Student: The target is a DUF5675 domain-containing protein.

Target sequence: MELVLDRNPTVNECTIGGLFVDGVFECFTLEDAIRETKIAGRTAIPPGRYRITLENSPRFGPDTITINGVPGFTGVRMHAGNDIDDTEGCPLVGAQVVGQRIVGGTSRPALHALKTKVIGAIRSRGESCWITVNNPD

Starting binder: MKKKKKSRFDDDDDDLDDYGDDFIEIMDELKKRFKDDPELLEYLEEAAKKIEKDGFNENAVESFKLAAAFLIRRWRKRKR

Predicted structure:
Amino acid sequence: MELVLDRNPTVNECTIGGLFVDGVFECFTLEDAIRETKIAGRTAIPPGRYRITLENSPRFGPDTITINGVPGFTGVRMHAGNDIDDTEGCPLVGAQVVGQRIVGGTSRPALHALKTKVIGAIRSRGESCWITVNNPD
Amino acid sequence: MKKKKKSRFDDDDDDLDDYGDDFIEIMDELKKRFKDDPELLEYLEEAAKKIEKDGFNENAVESFKLAAAFLIRRWRKRKR
């Protein structure tokens, strides 16, 4: 399974993106600012191709979508939230976006739908799962 | 919504409401612009269905416009 995160340019410290699962649009993402020099808790992960696993998180529970091998980052997880105050470098997911926010009530449904697909790939079909993170040109 | 089959074939869409009209207008423009790219149109239809699941409202229309922009940008990179 191949996830693709295509970012728009950062606006007001917030980076909106589109997330694709095997070429099909899945949902939006919200991340902190794209930076060349990391500011702890305020920086989007670097572009690249990363392996996804399902891990137990004390904060987010079982089957947490975890992005691995990210240079300079540990514990990168895809989770629910609505704006940059809800993340410290992790991608948030949502079904609807207005301006620089995920619309309230659309984040957890989008995360559930994404998790269902990733669980199906890894646990039911025995596939590896990868995410490619692309900066805007 | 018209209740008869005849009204569905005339000039009305099947599941119209205020924001349903906006979706249809956007999709009709995309169909005209990308008439030679039926695979892209399928991806756009799938994105519309996914966003509609949370109901037709102003946020859904704006979100679909953004999703379409991501899809078109990605599609253009593939066509080289």

Tutor: Every structure and binding effect we discuss is a computed prediction, not a measurement.

Student: What happens with N57S and F70T? The binder's loop residue Asn57 grazes target Gln96, while Phe70, in helix 3, covers target Asp6, Asn8, Gly17, Gly18, Phe20 and Phe28.

Tutor: The design comes out far behind the start in the prediction. Ser57 still grazes Gln96, but Thr70 keeps only Phe20. Threonine covers little surface and its branching suits helices poorly, which may contribute.

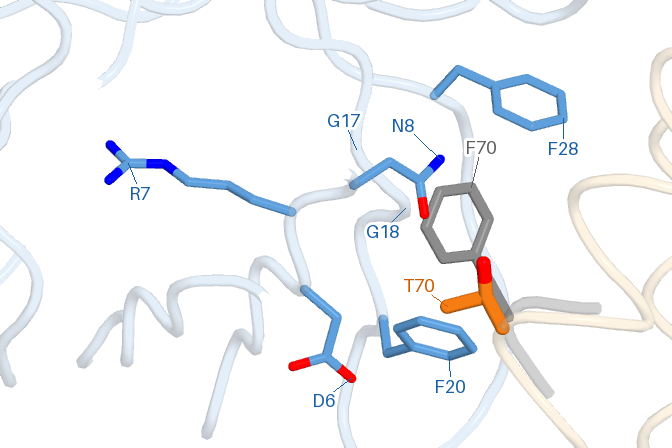
F70T near target Gly17, Gly18, Phe20 and Phe28, with the old side chain gray, the new one orange and target residues blue. Only one of the repeated predictions is pictured each time, with dashes for its possible hydrogen bonds; the text counts only contacts that most of the models share.

Student: And A47R, L71E and R73N? Ala47, in binder helix 2, touches target Phe25. In helix 3, Leu71 meets target Phe20 and Phe25, and Arg73 hydrogen-bonds to target Asn8 and the Arg7 backbone.

Tutor: These are predicted to be strongly deleterious. Arg47 and Glu71 keep the same partners, but Asn73 has no stable contact. Placing glutamate's charge against two aromatic rings is a plausible cost.

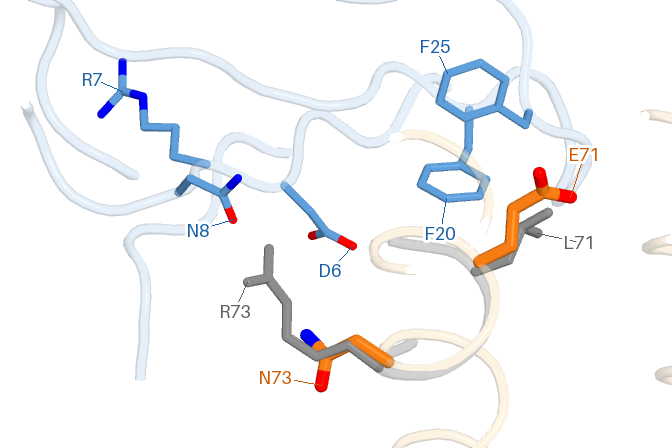
L71E and R73N with target Arg7, Asn8, Phe20 and Phe25.

Student: What about Y43L, E46S and L71I? Tyr43 and Glu46 of binder helix 2 rest on target Val24, and Leu71 on Phe20 and Phe25.

Tutor: This design comes out ahead in the prediction and becomes the current lead, so all three carry forward. Leu43 keeps Val24, Ser46 only brushes it, and Ile71 keeps both rings. Compact hydrophobic side chains may suit this patch, but such similar contacts don't explain the gain.

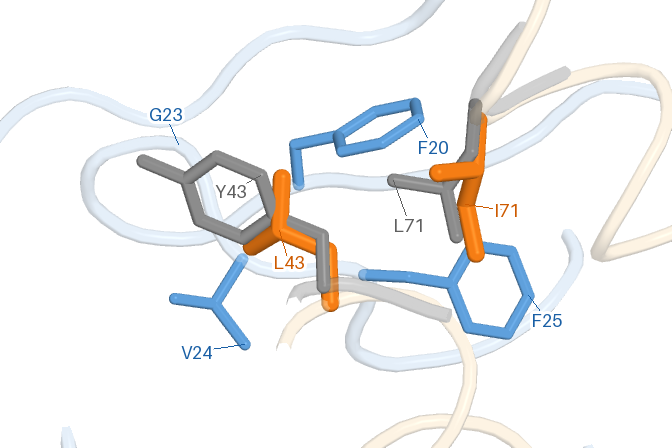
L71I and Y43L with target Phe20, Val24 and Phe25.

Student: How do L66Y and A67E fare? In binder helix 3, Leu66 contacts target Phe28 and Val97, and Ala67 contacts Phe25 and Phe28.

Tutor: They are predicted to be harmful, even though Tyr66 adds target Ile16 and a hydrogen bond to the Gly99 backbone. Glu67 puts a charge against both rings, and helix 2 loses contacts with target Val24 and Phe25, perhaps from crowding.

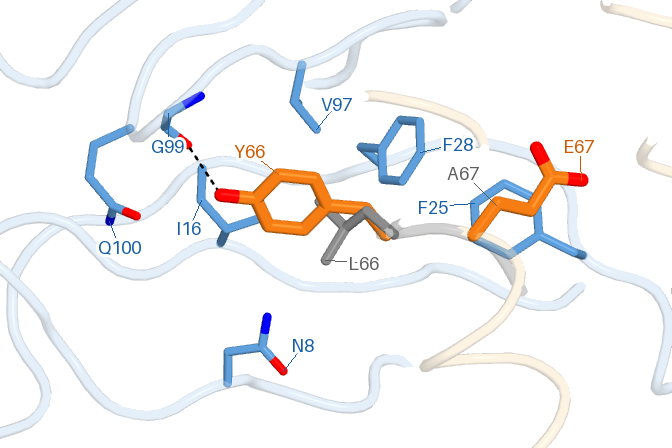
L66Y and A67E with target Ile16, Phe25, Phe28, Val97 and Gly99.

Student: Take I51T, A67L and R74L. Ile51, in binder helix 2, touches target Phe28 and hydrogen-bonds through its backbone to Gln96. Ala67 faces Phe25 and Phe28. Arg74, in helix 3, lies on target Val4 and Phe20 and forms a salt bridge with Asp6.

Tutor: The design falls far behind the current lead in the prediction. Thr51 loses stable contact, Leu74 keeps only Phe20, and Leu67 still meets both rings. Lost packing, the missing salt bridge and added bulk could each matter.

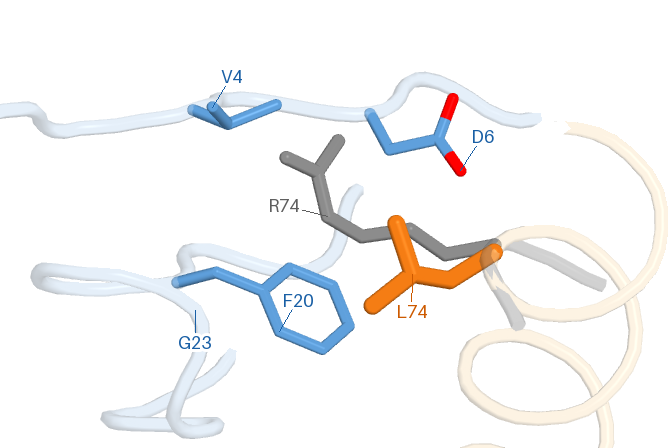
R74L with target Val4, Asp6 and Phe20.

Student: What of F70L and R78K? Binder Phe70 spans the target strands around Gly17, Gly18, Phe20 and Phe28, while Arg78, further along helix 3, skims Gly23.

Tutor: The pair is predicted to be neutral, so the current lead stays. Leu70 keeps only Phe28, and Lys78 has no lasting contact. Apparently the ring is dispensable here, which the shrunken footprint would not suggest.

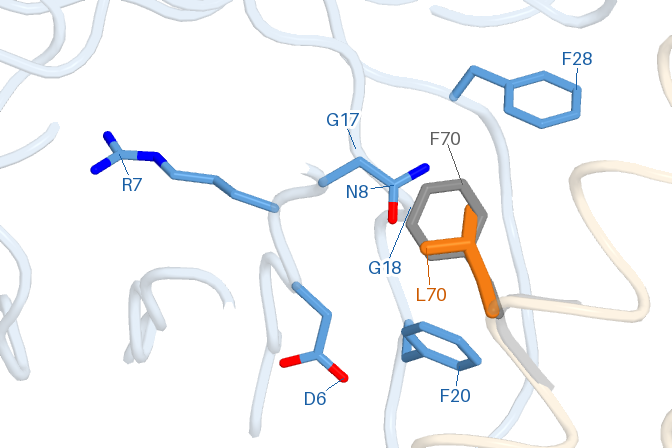
F70L with target Gly17, Gly18, Phe20 and Phe28.

Student: Consider K50M, I71M and K77R. Lys50, in binder helix 2, touches target Glu26 and hydrogen-bonds to the Phe25 backbone. Ile71 meets Phe20 and Phe25, and Lys77, in helix 3, pairs with target Asp137.

Tutor: The combination is predicted to be deleterious. Met71 keeps both rings, and Arg77 forms salt bridges with both Asp6 and Asp137. But Met50 cannot donate lysine's hydrogen bond, and other helix 2 contacts disappear, possibly outweighing the extra bridge.

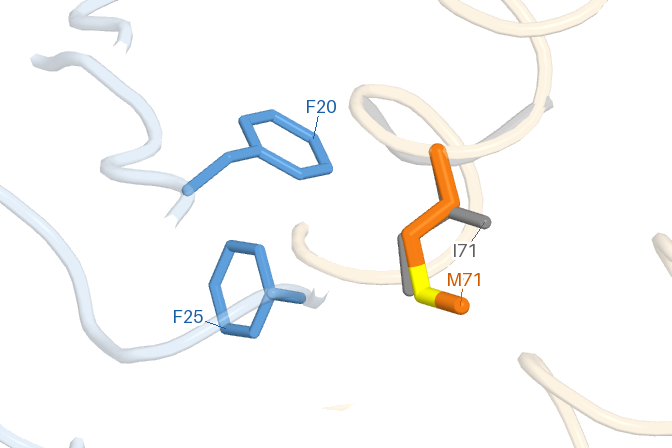
I71M with target Phe20 and Phe25.

Student: And A67I, K77Q and R78F? Binder Ala67 sits against target Phe25 and Phe28, Lys77 pairs with Asp137, and Arg78 grazes Gly23.

Tutor: This one comes out behind in the prediction. Neither Gln77 nor Phe78 holds onto the target. Ile67 keeps both rings, while binder Leu43, Ala47 and Ile51 lose packing. Bulk at 67 may displace helix 2, and the lost salt bridge may add to the cost.

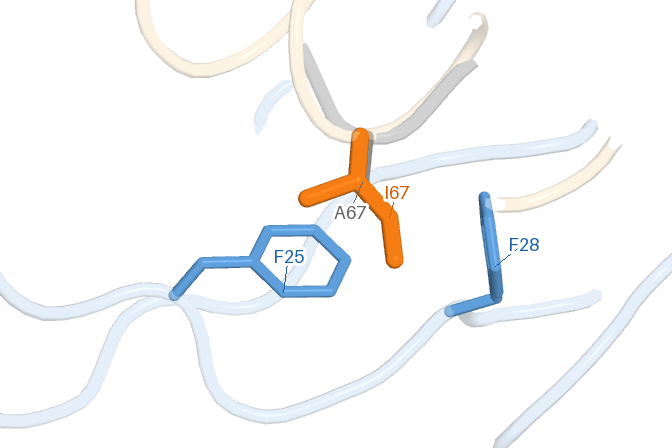
A67I with target Phe25 and Phe28.

Student: What do N59V and F70N do? Asn59, early in binder helix 3, touches target Val98 and Val103. Phe70 covers the patch around Gly17 and Gly18.

Tutor: They are predicted to be harmless, with no gain to carry forward. Val59 only brushes the target loop, and Asn70 keeps just Phe20. Thr70 had that same contact, so lost coverage alone seems not to explain the earlier setback.

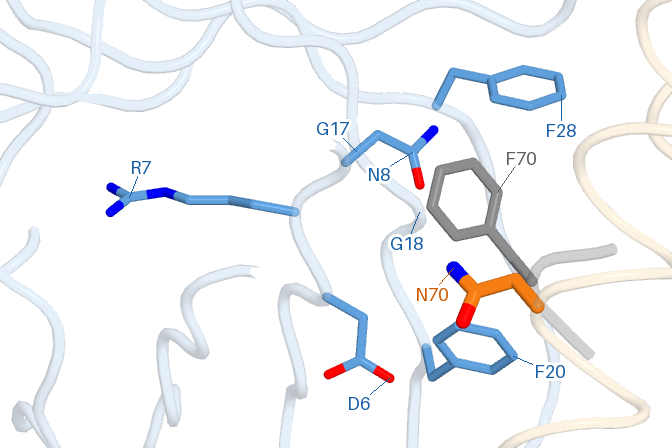
F70N with target Asn8, Gly18, Phe20 and Phe28.

Student: How about N57H, L66F and F70T? Binder Asn57 skims target Gln96, Leu66 meets Phe28 and Val97, and Phe70 lies over the glycine patch.

Tutor: The prediction puts this design far behind. His57 loses contact, Phe66 trades Val97 for target Asn8 and Ile16, and Thr70 keeps only Phe20. Binder Arg73 also loses its hydrogen bonds. Threonine at 70 is again suspect, though both designs containing it also alter position 57.

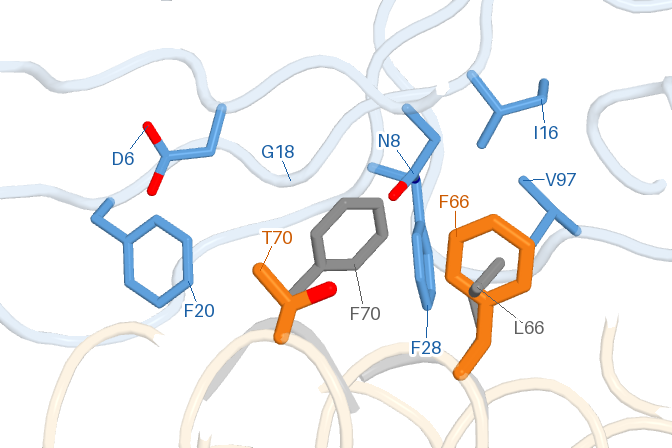
F70T and L66F with target Asn8, Ile16, Phe20, Phe28 and Val97.

Student: What follows from S63I and A67W? Ser63, in binder helix 3, touches target Phe28 and Gln96 and hydrogen-bonds to the Val97 backbone. Ala67 faces Phe25 and Phe28.

Tutor: They are predicted to be very harmful. Ile63 adds target Val98 but has no hydroxyl for the hydrogen bond. Trp67 meets both rings as helix 2 loses contacts again. Both positions probably lie too close to the target for large side chains.

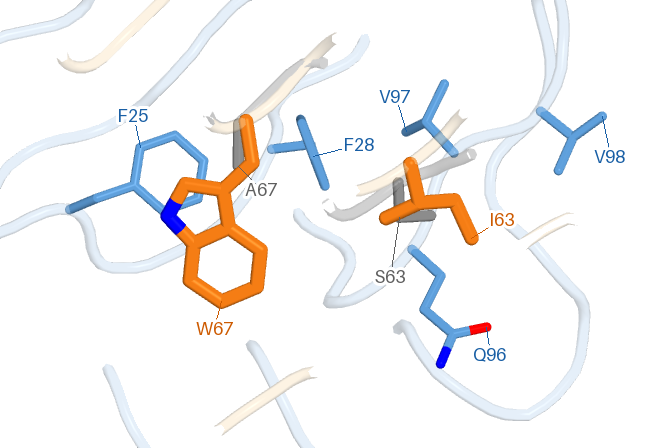
S63I and A67W with target Phe25, Phe28, Gln96 and Val97.

Student: Now N59M, S63L and R73D. Binder Asn59 rests on target Val98 and Val103, Ser63 hydrogen-bonds to the Val97 backbone, and Arg73 to Arg7 and Asn8.

Tutor: The set is predicted to be strongly deleterious, and the binder shifts position. Met59 makes only glancing contact, Leu63 keeps just target Phe28, and Asp73 lets go. Replacing the small serine may again spoil the fit, while aspartate may be unwelcome near target Asp6.

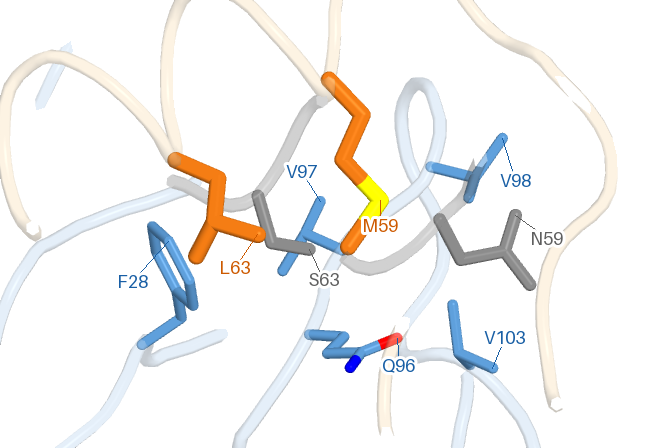
S63L and N59M with target Phe28, Gln96, Val97, Val98 and Val103.

Student: What about A47R, L66I and R73L? Binder Ala47 touches target Phe25, Leu66 meets Phe28 and Val97, and Arg73 bonds to Arg7 and Asn8.

Tutor: These are predicted to be neutral, and the current lead stands. Arg47 adds a hydrogen bond to the target's Glu26 backbone, Ile66 keeps only Phe28, and Leu73 has no stable contact. Arg73's bonds therefore look expendable, unless the new one compensates.

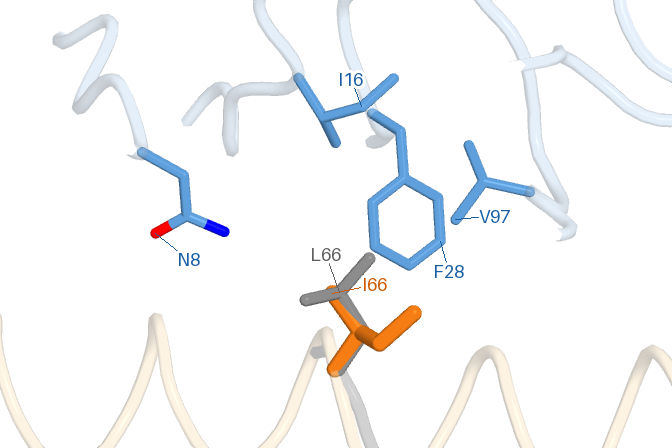
L66I with target Phe28 and Val97.

Student: And D54A with N59D? Asp54, in binder helix 2, grazes target Gln96 and Thr106. Asn59 contacts Val98 and Val103.

Tutor: The pair is predicted to be beneficial, and this design becomes the current lead. Ala54 settles against Gln96 and Thr106, binder Gly55 gains a backbone hydrogen bond to Gln96, and Asp59 keeps both valines. A small, uncharged residue at 54 may allow a closer approach, and aspartate can stabilize a helix's beginning, but their shares can't be separated.

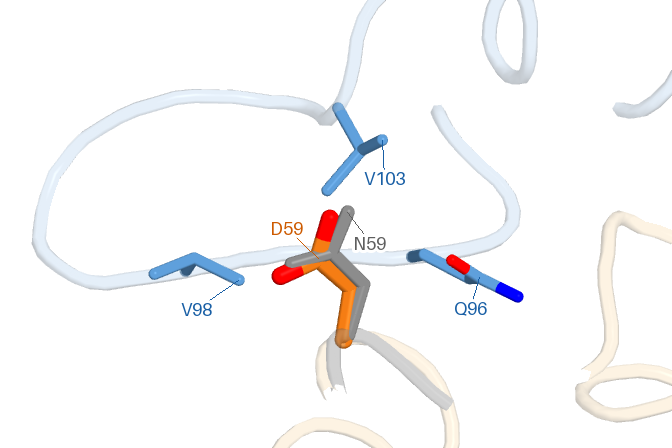
N59D with target Gln96, Val98 and Val103.

Student: How do A54L, D59G and F70K compare? Binder Ala54 meets target Gln96 and Thr106, Asp59 meets Val98 and Val103, and Phe70 covers the glycine patch.

Tutor: They come out behind in the prediction. Leu54 exchanges Gln96 for target Ala95 and Pro109, and Gly59 only skims the loop. Lys70 gains a salt bridge with target Asp6 and hydrogen bonds to Asp6 and Asn8, but binder Arg73 loses its own. The new polar contacts may merely replace old ones while the fit loosens elsewhere.

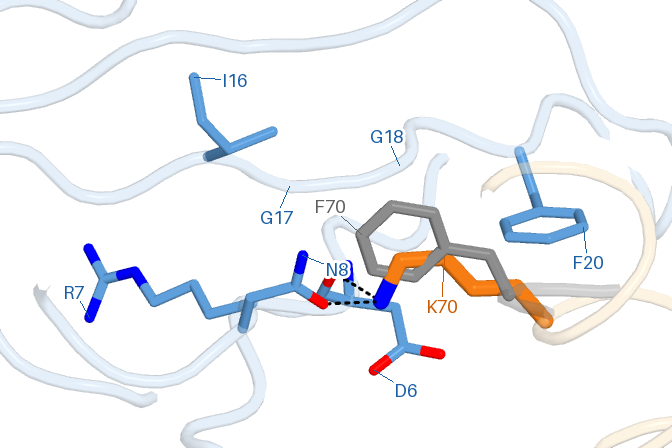
F70K with target Asp6, Asn8, Gly18 and Phe20.

Student: Take L43A, L66F and A67L. Binder Leu43 touches target Val24, Leu66 touches Phe28 and Val97, and Ala67 touches Phe25 and Phe28.

Tutor: This is predicted to be highly deleterious. The binder cannot be placed reliably, so its new contacts are unknown. Enlarging two neighbors that face Phe28 could overcrowd the interface, but that is conjecture.

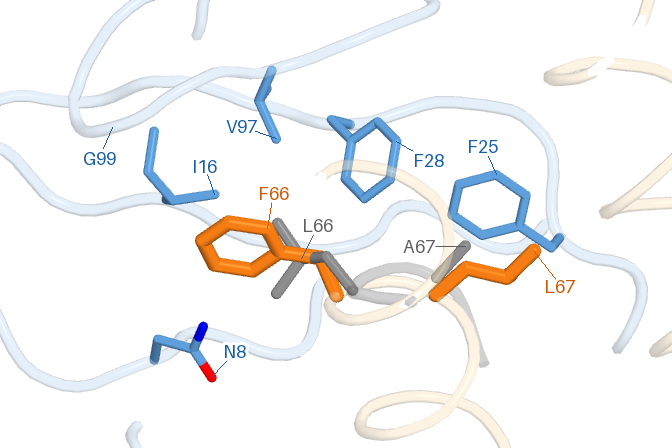
L66F and A67L with target Phe25, Phe28 and Val97.

Student: What of K50R, I51M and L66P? Binder Lys50 bonds to the target's Phe25 backbone and pairs with Glu26, Ile51 meets Phe28 and Gln96, and Leu66 meets Phe28 and Val97.

Tutor: The design lands far behind in the prediction. Arg50 preserves those polar links and adds a bond to the Glu26 backbone, but Met51 only brushes target Ala95, and Pro66 keeps just Phe28. Proline probably distorts helix 3, and the lost packing at 51 may compound that.

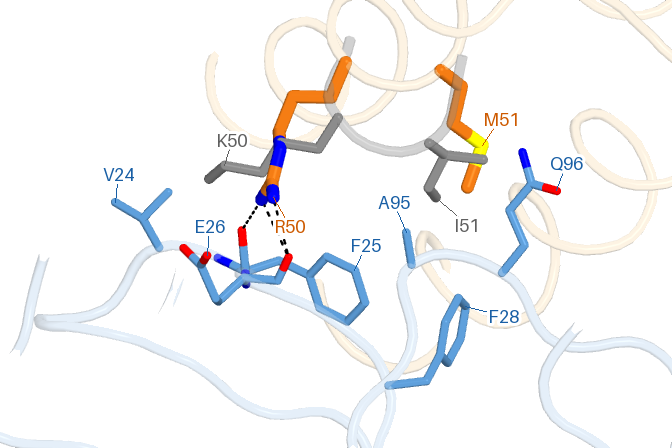
K50R and I51M with target Phe25, Glu26, Phe28, Ala95 and Gln96.

Student: And A54D with L66F? Binder Ala54 rests on target Gln96 and Thr106, and Leu66 on Phe28 and Val97.

Tutor: They are predicted to be harmful. Asp54 keeps only Thr106. Phe66 retains both partners, though binder Arg73 loses its bond to the target's Arg7 backbone. This fits a preference for alanine at 54, but the ring at 66 could also be responsible.

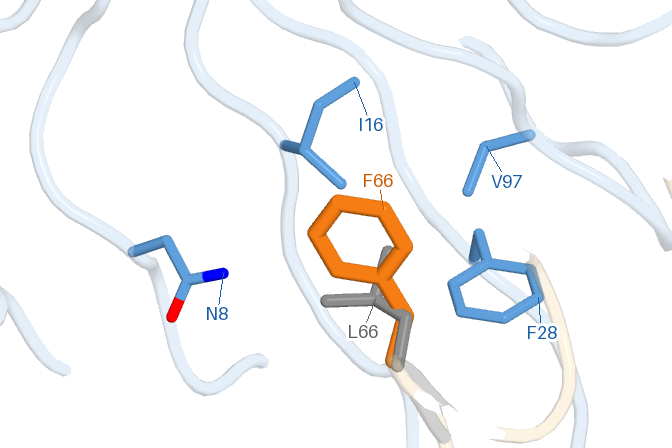
L66F with target Ile16, Phe28 and Val97.

Student: Which design is best overall?

Tutor: The one carrying Y43L, E46S, D54A, N59D and L71I. It comes out ahead of the start in the prediction, with a confidently modelled interface.

Final binder: MKKKKKSRFDDDDDDLDDYGDDFIEIMDELKKRFKDDPELLELLESAAKKIEKAGFNEDAVESFKLAAAFIIRRWRKRKR

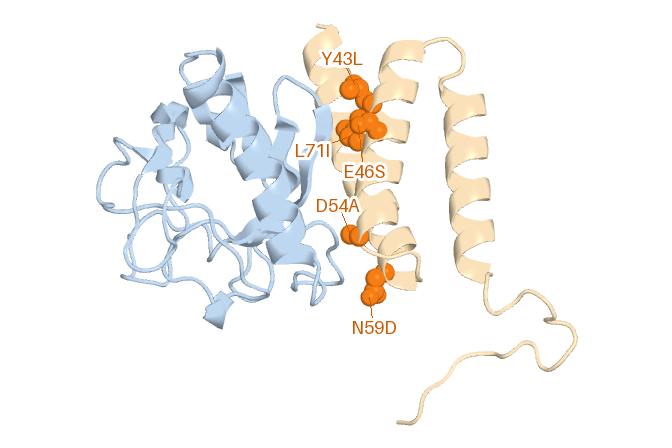
The whole final complex, with the target pale blue, the binder pale orange and side chains that differ from the start as orange spheres.

Student: So what does this target want from a binder?

Tutor: The predictions favor a close, largely hydrophobic fit of two helices over the target's Phe20, Val24, Phe25 and Phe28. On the binder, that means compact aliphatic residues at 43, 51, 66 and 71, alanine at 54 and 67, and serine at 63 to reach the target's Val97 backbone. Aspartate suits 59. Phe70 gives broad coverage, although designs with leucine or asparagine there hold level.

Around the edge, they favor positive residues facing target acids: Lys50 with Glu26, Arg74 with Asp6 and Lys77 with Asp137. Arg73 seems more negotiable.

They disfavor larger residues at 63 and 67, aromatics or proline at 66, threonine at 70, and negative charge against the target's phenylalanines. Extra hydrogen bonds and salt bridges do not guarantee better predicted binding. Because every substitution came with others, these preferences remain inferences from combinations.